Target, an ASCH domain-containing protein from Dellaglioa (possibly one domain of it): MTIYEYWQAFKKANNIEHDNYDAWAFGATKKTSLELGQLVLDGLKTATSSAYGLYFDEEPMPKVGDYNVIVDYKDNPMAITKTTKVYTTPYNEVTEAHAFLEGEGDRTLAYWRSVHQPFFEEDLESVNKKFDETMPVLCEEFELVFPTETTEA

Starting binder, a nanobody (VHH): QVQLVETGGGSVQAGDSLTLSCAASERIDSFAVVGWYRQVPGKEREPVAALFTRSGTTNYADSVEGRFTISRDNAKNTMYLRMSSLKPEDTAVYYCAARRGLGGRGRKFYWGQGTQVTVSS

Computed backbone of the complex, before any changes:
């Protein structure tokens, strides 16, 4: 099923009349896209974080109420989420509460940092920027609004 | 699959103008961010210009600000980079690029094959 077809199924089921969504995958690999997408489907992941300003210092922010089609590494749809909270915070100010909502590992801030620092270092290096502990992190909270049924179509 | 195909590269003299085109397999606005990178052999790709399709905001690298303009035509599934006042330092392979997510959401870039721009003194 394509991203567009998946969105059309959601629209029909929810009486929505617009095509305003972004489609994207968590992480950078087959493993992370599948595992983190599954955490959303399992109700364990209700937040995400990313390096802010990858292209340039000031990027337009995502908004509360945005729809997201979460895809895997091959652009196969996994879920639709609706953004409920958006903020930026310095990396060293990301909270235990946020790390818990991301649902990864033991859901601690220590685990979150062990995964995200190397992840952000790689992202920033790819655009000729350096990691430091005050770098802006885009944090979002969301709710799952459309799980793909495993029903035979 | 998403496909991006650049055209319009070539050899020009310093001070000339050149417009690059990127034909996409889908509407430009199906991506949250579209843009141009460039690469000199032996160096990392560097960002040149970005267009944020939802807001219409454009951003440019300092080295090209005021000389380059990014735009799009959704009816033709095409984005453009108009380059004016070209300098020898602008010599590079130029790649169009796209992402589906804002702000660093998702890390997957879709890339074109690149087109060479050569600027002679």
């Amino acid at each position: 099923m394509t991203i567009y077809e998946y969105w059309q199924a959601f629209k029909k089921a929810n009486n929505i009349e617009h095509d305003n969504y972004d489609a994207w995958a968590f992480g950078a690999t087959k493993k992370t896209s599948l595992e983190l997408g599954q955490l959303v489907l399992d109700g364990l992941k209700t937040a995400t974080s990313s390096a802010y300003g990858l292209y340039f210092d000031e990027e337009p922010m995502p908004k509360v109420g945005d729809y997201n089609v979460i895809v895997d590494y091959k652009d196969n749809p996994m879920a639709i989420t609706k953004t409920t909270k958006v903020y930026t915070t310095p990396y060293n100010e990301v909270t235990e509460a946020h790390a818990f909502l991301e649902g990864e590992g033991d859901r601690t801030l220590a685990y979150w940092r062990s995964v995200h620092q190397p992840f952000f270092e790689e992202d920033l290096e790819s655009v000729n920027k350096k990691f430091d502990e005050t770098m802006p992190v885009l944090c979002e909270e969301f709710e799952l609004v459309f799980p793909t049924e495993t029903t035979e179509a | 699959q998403v496909q991006l195909v650049e055209t319009g590269g070539g050899s020009v003299q310093a001070g000339d103008s050149l417009t690059l085109s990127c034909a996409a397999s889908e509407r430009i606005d199906s991506f949250a961010v579209v843009g141009w990178y460039r690469q000199v052999p032996g160096k990392e790709r560097e960002p040149v210009a970005a267009l944020f399709t939802r807001s219409g905001t454009t951003n440019y690298a300092d080295s090209v600000e005021g000389r380059f303009t990014i735009s799009r035509d959704n009816a033709k599934n095409t984005m453009y980079l108009r380059m004016s006042s070209l300098k020898p330092e602008d010599t590079a392979v130029y790649y169009c690029a796209a992402r589906r997510g804002l702000g660093g959401r998702g890390r997957k870039f879709y890339w074109g094959q690149g087109t060479q721009v050569t600027v002679s003194s």

The target site combined an acidic loop (Y55, F56, E58, E59, P60, P62), a strand region (D22, A23, W24, N68, E140) and a flank formed by I3, Y4, Y21 and Y73 to D75. The nanobody reached it mainly through CDR2 and an arginine-rich CDR3. Residues are numbered sequentially along each chain, with no antibody scheme.

Every structure and binding effect here came from computation, not experiment. Each mutant was built from and compared with the incumbent, the best design up to that point.

## Mutant 1: position 99

R99→F, in CDR3, was predicted to be harmful. The arginine had formed a salt bridge with target E59 and rested against target Y55. Phenylalanine kept neither contact and the pose shifted, with binder R107 now pairing with E59. This suggested that the acidic loop favored a cationic partner.

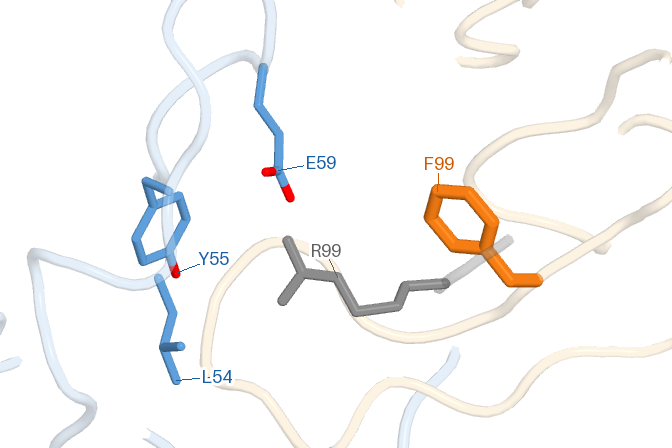
R99→F near target L54, Y55 and E59, with the old side chain gray, the new one orange and target residues blue. Dashes in these pictures mark polar contacts in a single prediction; some don't hold up in repeat predictions, and the text doesn't count them.

## Mutant 2: positions 54, 55 and 102

R54→V/S55→L/L102→F ranked far lower. In CDR2, R54 had paired with target D22 and S55 had touched target P60, while L102 in CDR3 lay against target P62. The mutant could not be placed reliably. Lost charge pairing or added bulk could have been responsible.

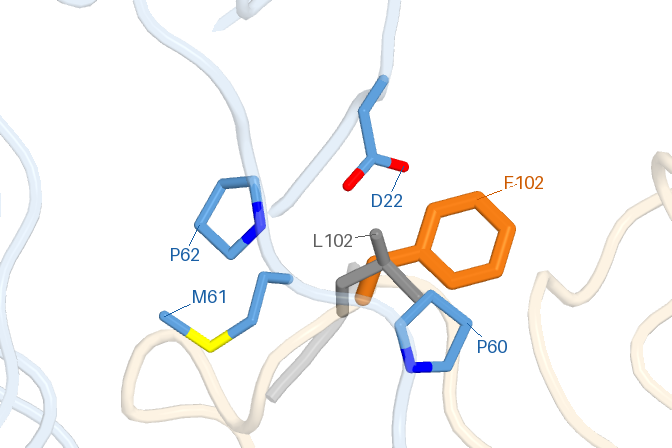
L102→F near target D22, P60, M61 and P62.

## Mutant 3: position 52

F52→Y, in CDR2, was expected to give a stronger binder and became the incumbent. The ring's partners changed from target E59 and P60 to E58 and E59. A hydroxyl may have suited this polar edge, although no new hydrogen bond appeared to explain the gain.

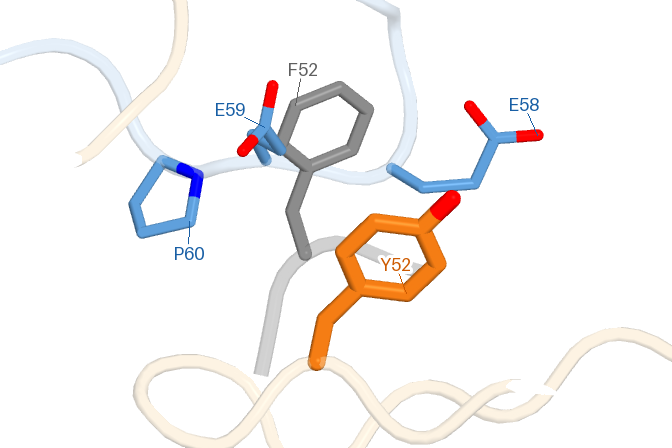
F52→Y beside target E58, E59 and P60.

## Mutant 4: position 99

With R99→Y, predicted affinity was much lower. The salt bridge to target E59 was no longer possible, and no dependable binding mode emerged. Both aromatic replacements had now fared worse than arginine, consistent with a need for its charge or flexible reach.

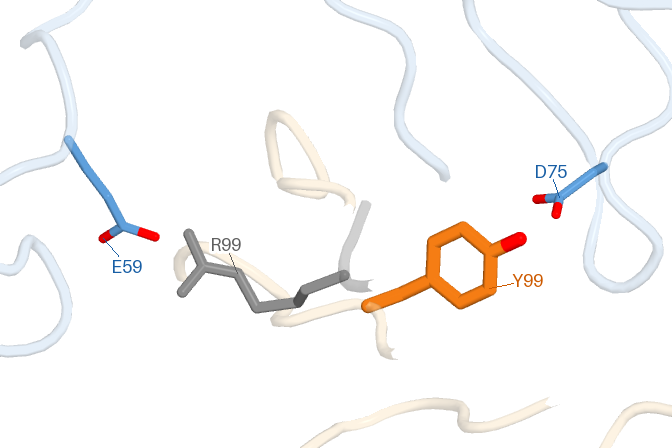
R99→Y with target E59 and D75.

## Mutant 5: positions 32, 57 and 104

A32→H/T57→N/G104→I was predicted to be very harmful. Binder A32 (CDR1) had grazed target D22, T57 (CDR2) had contacted target E58, and G104 (CDR3) had skimmed target S50, A51, L54, Y55 and D123. The mutant's placement was uncertain. Isoleucine may have crowded the glycine's niche, but its effect was not isolated.

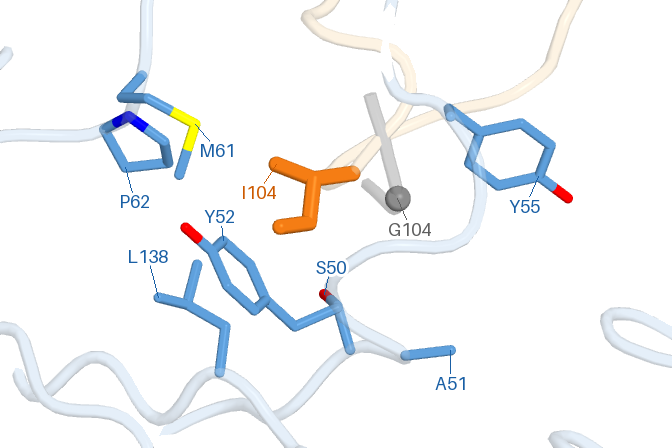
G104→I among target S50, A51, Y52, Y55, M61, P62 and L138.

## Mutant 6: positions 30 and 109

S30→D/F109→D ranked higher and was carried forward. In CDR1, aspartate retained serine's hydrogen bond to target Y21 and added close contact with that ring and target I3. Binder R27 also gained a hydrogen bond to Y21, and R54 regained its bridge to target D22, although CDR3 lost contacts with D22 and A23. Neither residue at CDR3 position 109 engaged the target consistently. The contacts pointed toward D30, but the substitutions came together.

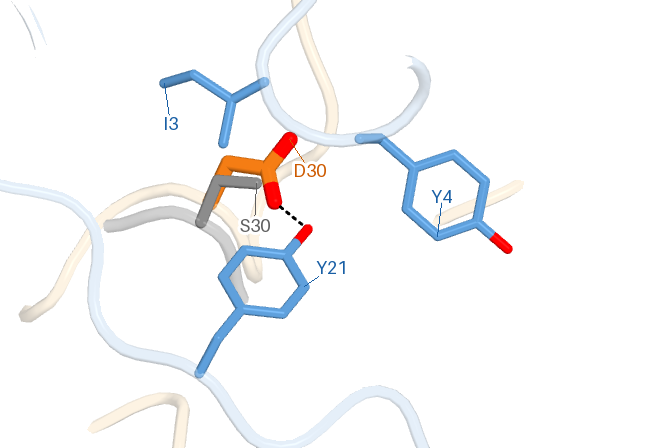
S30→D beside target I3, Y4 and Y21.

## Mutant 7: positions 30, 33 and 52

D30→S/V33→A/Y52→F was expected to be a weaker binder. Serine kept the hydrogen bond to target Y21 but lost the snug fit against I3 and Y21, and binder R27 turned from Y21 to target D19. Position 33, in CDR1, made no lasting contact either way, and F52 added target P60. A loosened CDR1 was one plausible cause.

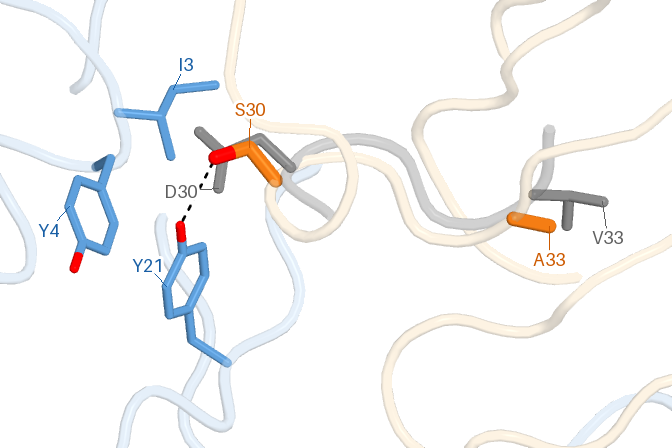
D30→S and V33→A, with target I3, Y4 and Y21.

## Mutant 8: positions 106 and 107

Predicted affinity fell with G106→A/R107→L, both in CDR3. Alanine settled against target G27, which glycine had only brushed. R107, bridged to target E122 and D123 in the starting design, by now merely grazed S126 and V127, and leucine found no partner. These small contact changes did not explain the decline.

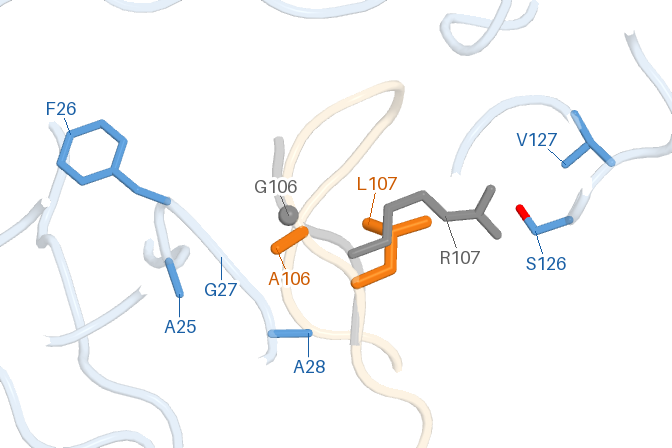
G106→A and R107→L near target A25 to A28, S126 and V127.

## Mutant 9: positions 30 and 52

D30→S/Y52→F ranked lower. Serine touched target I3 and hydrogen-bonded to Y21 but fitted less closely against its ring, and binder R27 again left Y21 for D19. F52 again added target P60. The loss in mutant 7 therefore had not required V33→A.

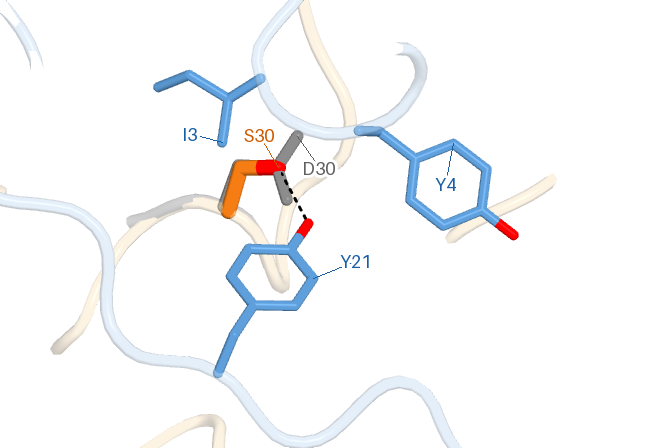
D30→S with target I3, Y4 and Y21.

## Mutant 10: positions 101 and 105

G101→L/R105→W, in CDR3, was predicted to be harmful. R105 had bridged target D22 and E140, hydrogen-bonded to N68 and lain against W24 and P62. In a shifted pose, tryptophan instead met target S50, A51, F119, F120 and D123. Position 101 went from grazing target A23 and W24 to a backbone hydrogen bond with A25, while binder R99 and G103 lost target E59. The new hydrophobic contacts apparently did not repay the lost polar network.

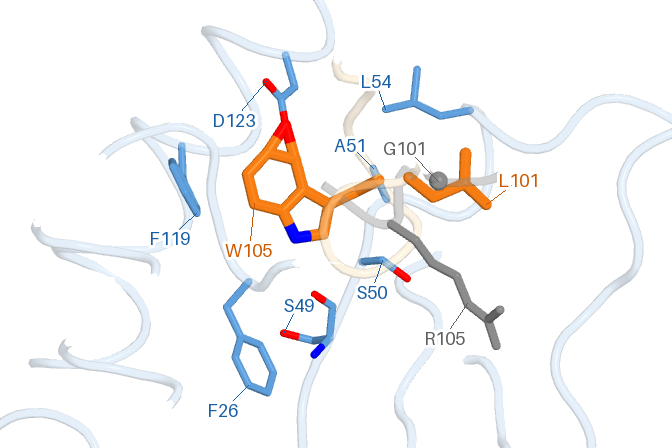
R105→W and G101→L near target F26, S50, A51, F119 and D123, with the old binder laid onto the new pose.

## Mutant 11: positions 102 to 104

L102→F/G103→H/G104→Y was expected to be a much weaker binder. F102 added target Y55 and E59 to leucine's contact with P60. H103 exchanged glycine's backbone bond to target E59 for hydrogen bonds to W24 and E140, and Y104 moved to target A25. Binder R105 lost target D22 and P62 and turned toward E104, H116 and F119. The bulkier loop seemed to have displaced this arginine.

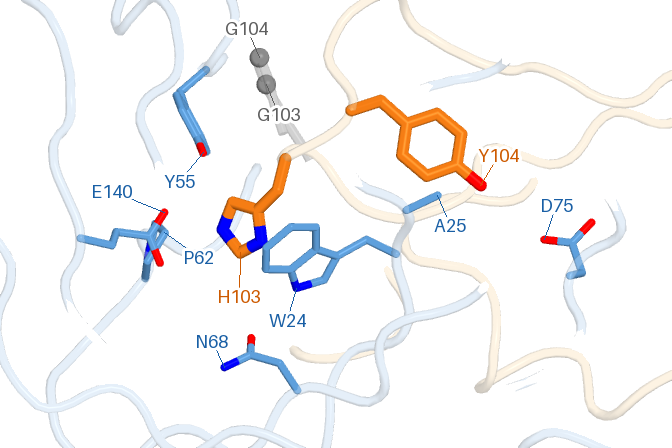
G103→H and G104→Y near target W24, A25, P62 and E140, with the old binder laid onto the new pose.

## Mutant 12: positions 30, 108 and 109

D30→S/K108→F/D109→H ranked far lower, and its modelled complex was unreliable. D30 had fitted against target I3 and Y21, K108 in CDR3 had hydrogen-bonded to the backbone of target Y73, and D109 had lacked a regular partner. Phenylalanine could not supply lysine's side-chain donor, though the blame could not be apportioned.

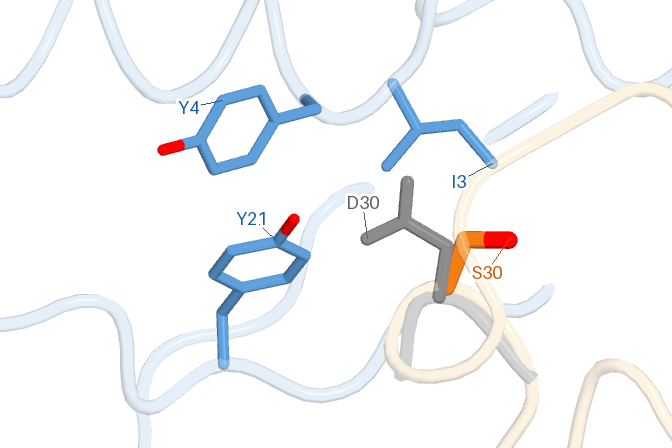
D30→S near target I3, Y4 and Y21, with the mutant laid onto the earlier pose.

## Mutant 13: positions 52 and 57

Y52→F/T57→S was predicted to be harmless but no improvement, so the incumbent stayed. F52 kept target E58 and E59 and added F56, while S57 reached E58, which threonine had not held in the incumbent. The tyrosine hydroxyl now looked dispensable, making D30→S the likelier liability in mutants 7 and 9.

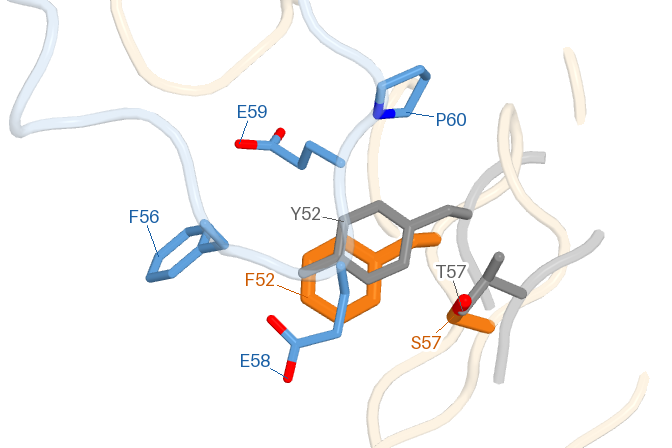
Y52→F and T57→S beside target F56, E58, E59 and P60.

## Mutant 14: position 27

R27→Y, in CDR1, lowered predicted affinity. Tyrosine preserved the contact with target Y4 but lost arginine's hydrogen bond to Y21. Binder D30 gained contacts with Y4, evidently without compensating. As in mutants 7 and 9, losing the link from position 27 to Y21 accompanied a decline.

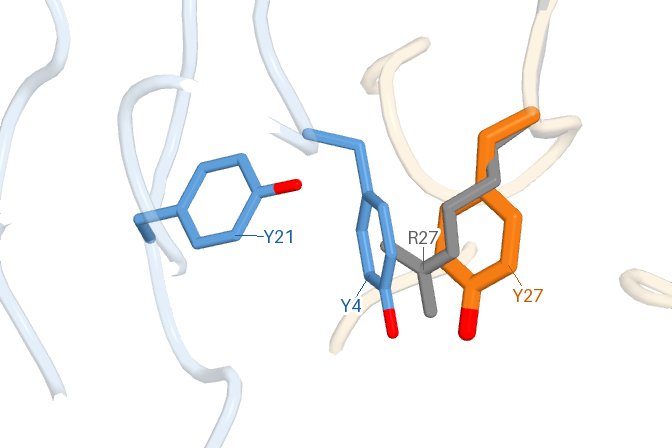
R27→Y with target Y4 and Y21.

## Mutant 15: position 57

T57→S left predicted affinity about unchanged and was not kept. Serine only brushed target E58, where threonine had made no persistent contact, and binder K108 gained a salt bridge to target D75. The methyl group seemed unimportant, which supported reading Y52→F in mutant 13 as neutral too.

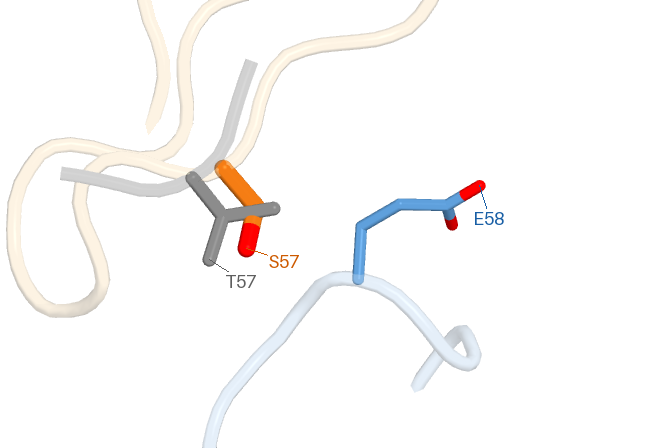
T57→S next to target E58.

## Mutant 16: positions 30, 59 and 110

D30→Y/N59→V/Y110→F was predicted to be strongly harmful. Y30 kept target I3 but left Y21 to hydrogen-bond with D75, and binder R27 lost Y21 as well. V59, in CDR2, sat closer to target E58 than asparagine had. F110, in CDR3, lacked the hydroxyl that had bonded to D75. Disruption at both Y21 and D75 could have contributed.

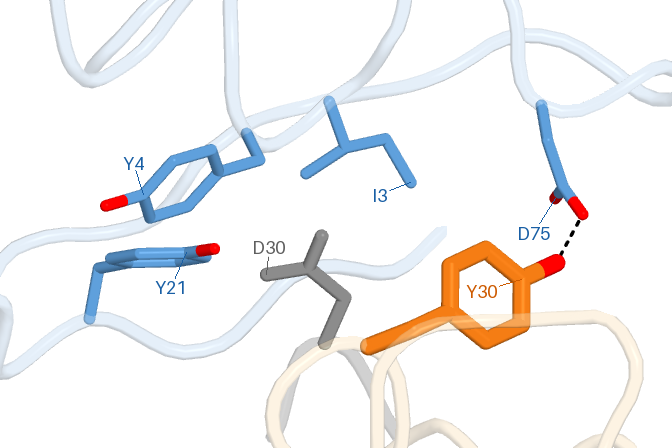
D30→Y with target I3, Y4, Y21 and D75.

## Mutant 17: positions 33, 52 and 107

V33→A/Y52→F/R107→G ranked higher and replaced the incumbent. A33 lightly touched target E59, F52 added target F56, and G107 gave up only arginine's glancing contacts. Binder R99 gained F56, G101 regained a backbone hydrogen bond with target A23, and R54 bonded to the backbone of target Y21 while leaving the like charge of K63. Smaller side chains may have let the loops settle, but no single substitution could be credited.

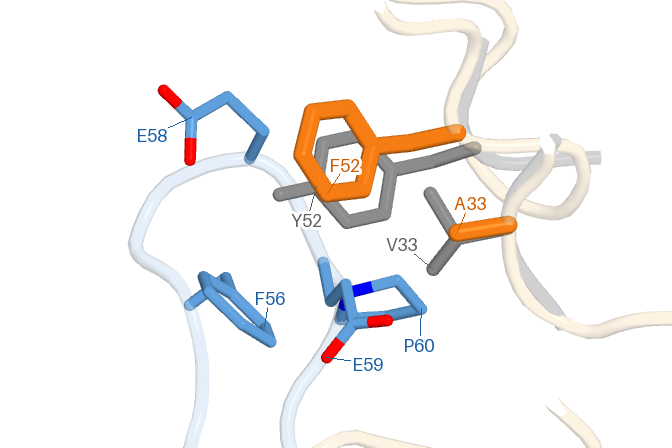
Y52→F and V33→A near target F56, E58, E59 and P60.

## Mutant 18: positions 55, 105 and 110

Predicted affinity dropped sharply with S55→R/R105→G/Y110→M, and no trustworthy pose was found. S55 had hydrogen-bonded to the backbone of target E58, R105 had engaged target D22, W24, N68 and E140, and Y110 had bonded to target D75. Removing R105's network was a likely contributor, though all these anchors changed at once.

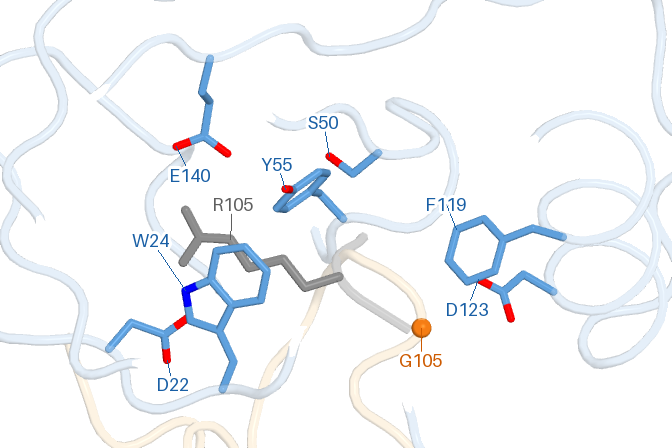
R105→G near target D22, W24 and E140, with the mutant laid onto the earlier pose.

## The resulting design

The best design was mutant 17: QVQLVETGGGSVQAGDSLTLSCAASERIDDFAAVGWYRQVPGKEREPVAALFTRSGTTNYADSVEGRFTISRDNAKNTMYLRMSSLKPEDTAVYYCAARRGLGGRGGKDYWGQGTQVTVSS

It carried S30→D/V33→A/R107→G/F109→D, with position 52 back at phenylalanine. It ranked far higher than the start, and its interface was predicted with confidence.

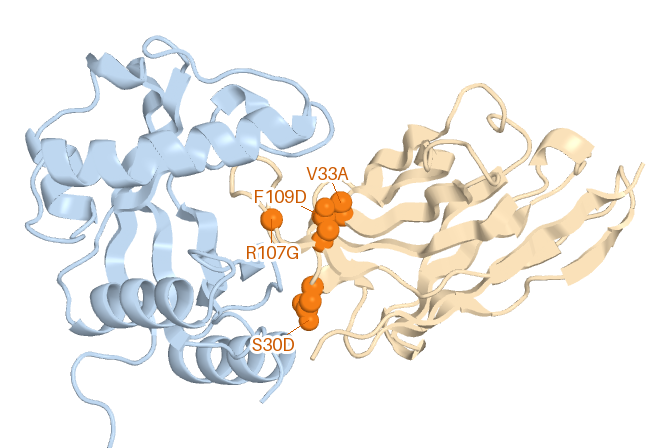
The final complex, with the target pale blue, the binder pale orange and side chains that differ from the start as orange spheres.

## What the target wanted

The predictions favored arginines facing the target's carboxylates: binder R99 at E59, R105 at D22 and E140, R54 at D22, and R100 at D75. Only R99 was tested alone, and R100 was never varied. In CDR1, they favored R27 and a compact acidic D30 against target I3, Y4 and Y21.

At the acidic loop, either phenylalanine or tyrosine served at binder position 52, and either threonine or serine at 57. The best design also retained hydrogen-bond donors at S55, K108 and Y110, along with L102 and the CDR3 glycines, whose positions 101 and 103 bonded through the backbone. The evidence for these came from combined substitutions. R107 was dispensable in the final context.

The predictions argued against replacing R27, R99 or R105 with aromatics, swapping D30 for serine or tyrosine, and adding bulk to the glycine-rich tip of CDR3.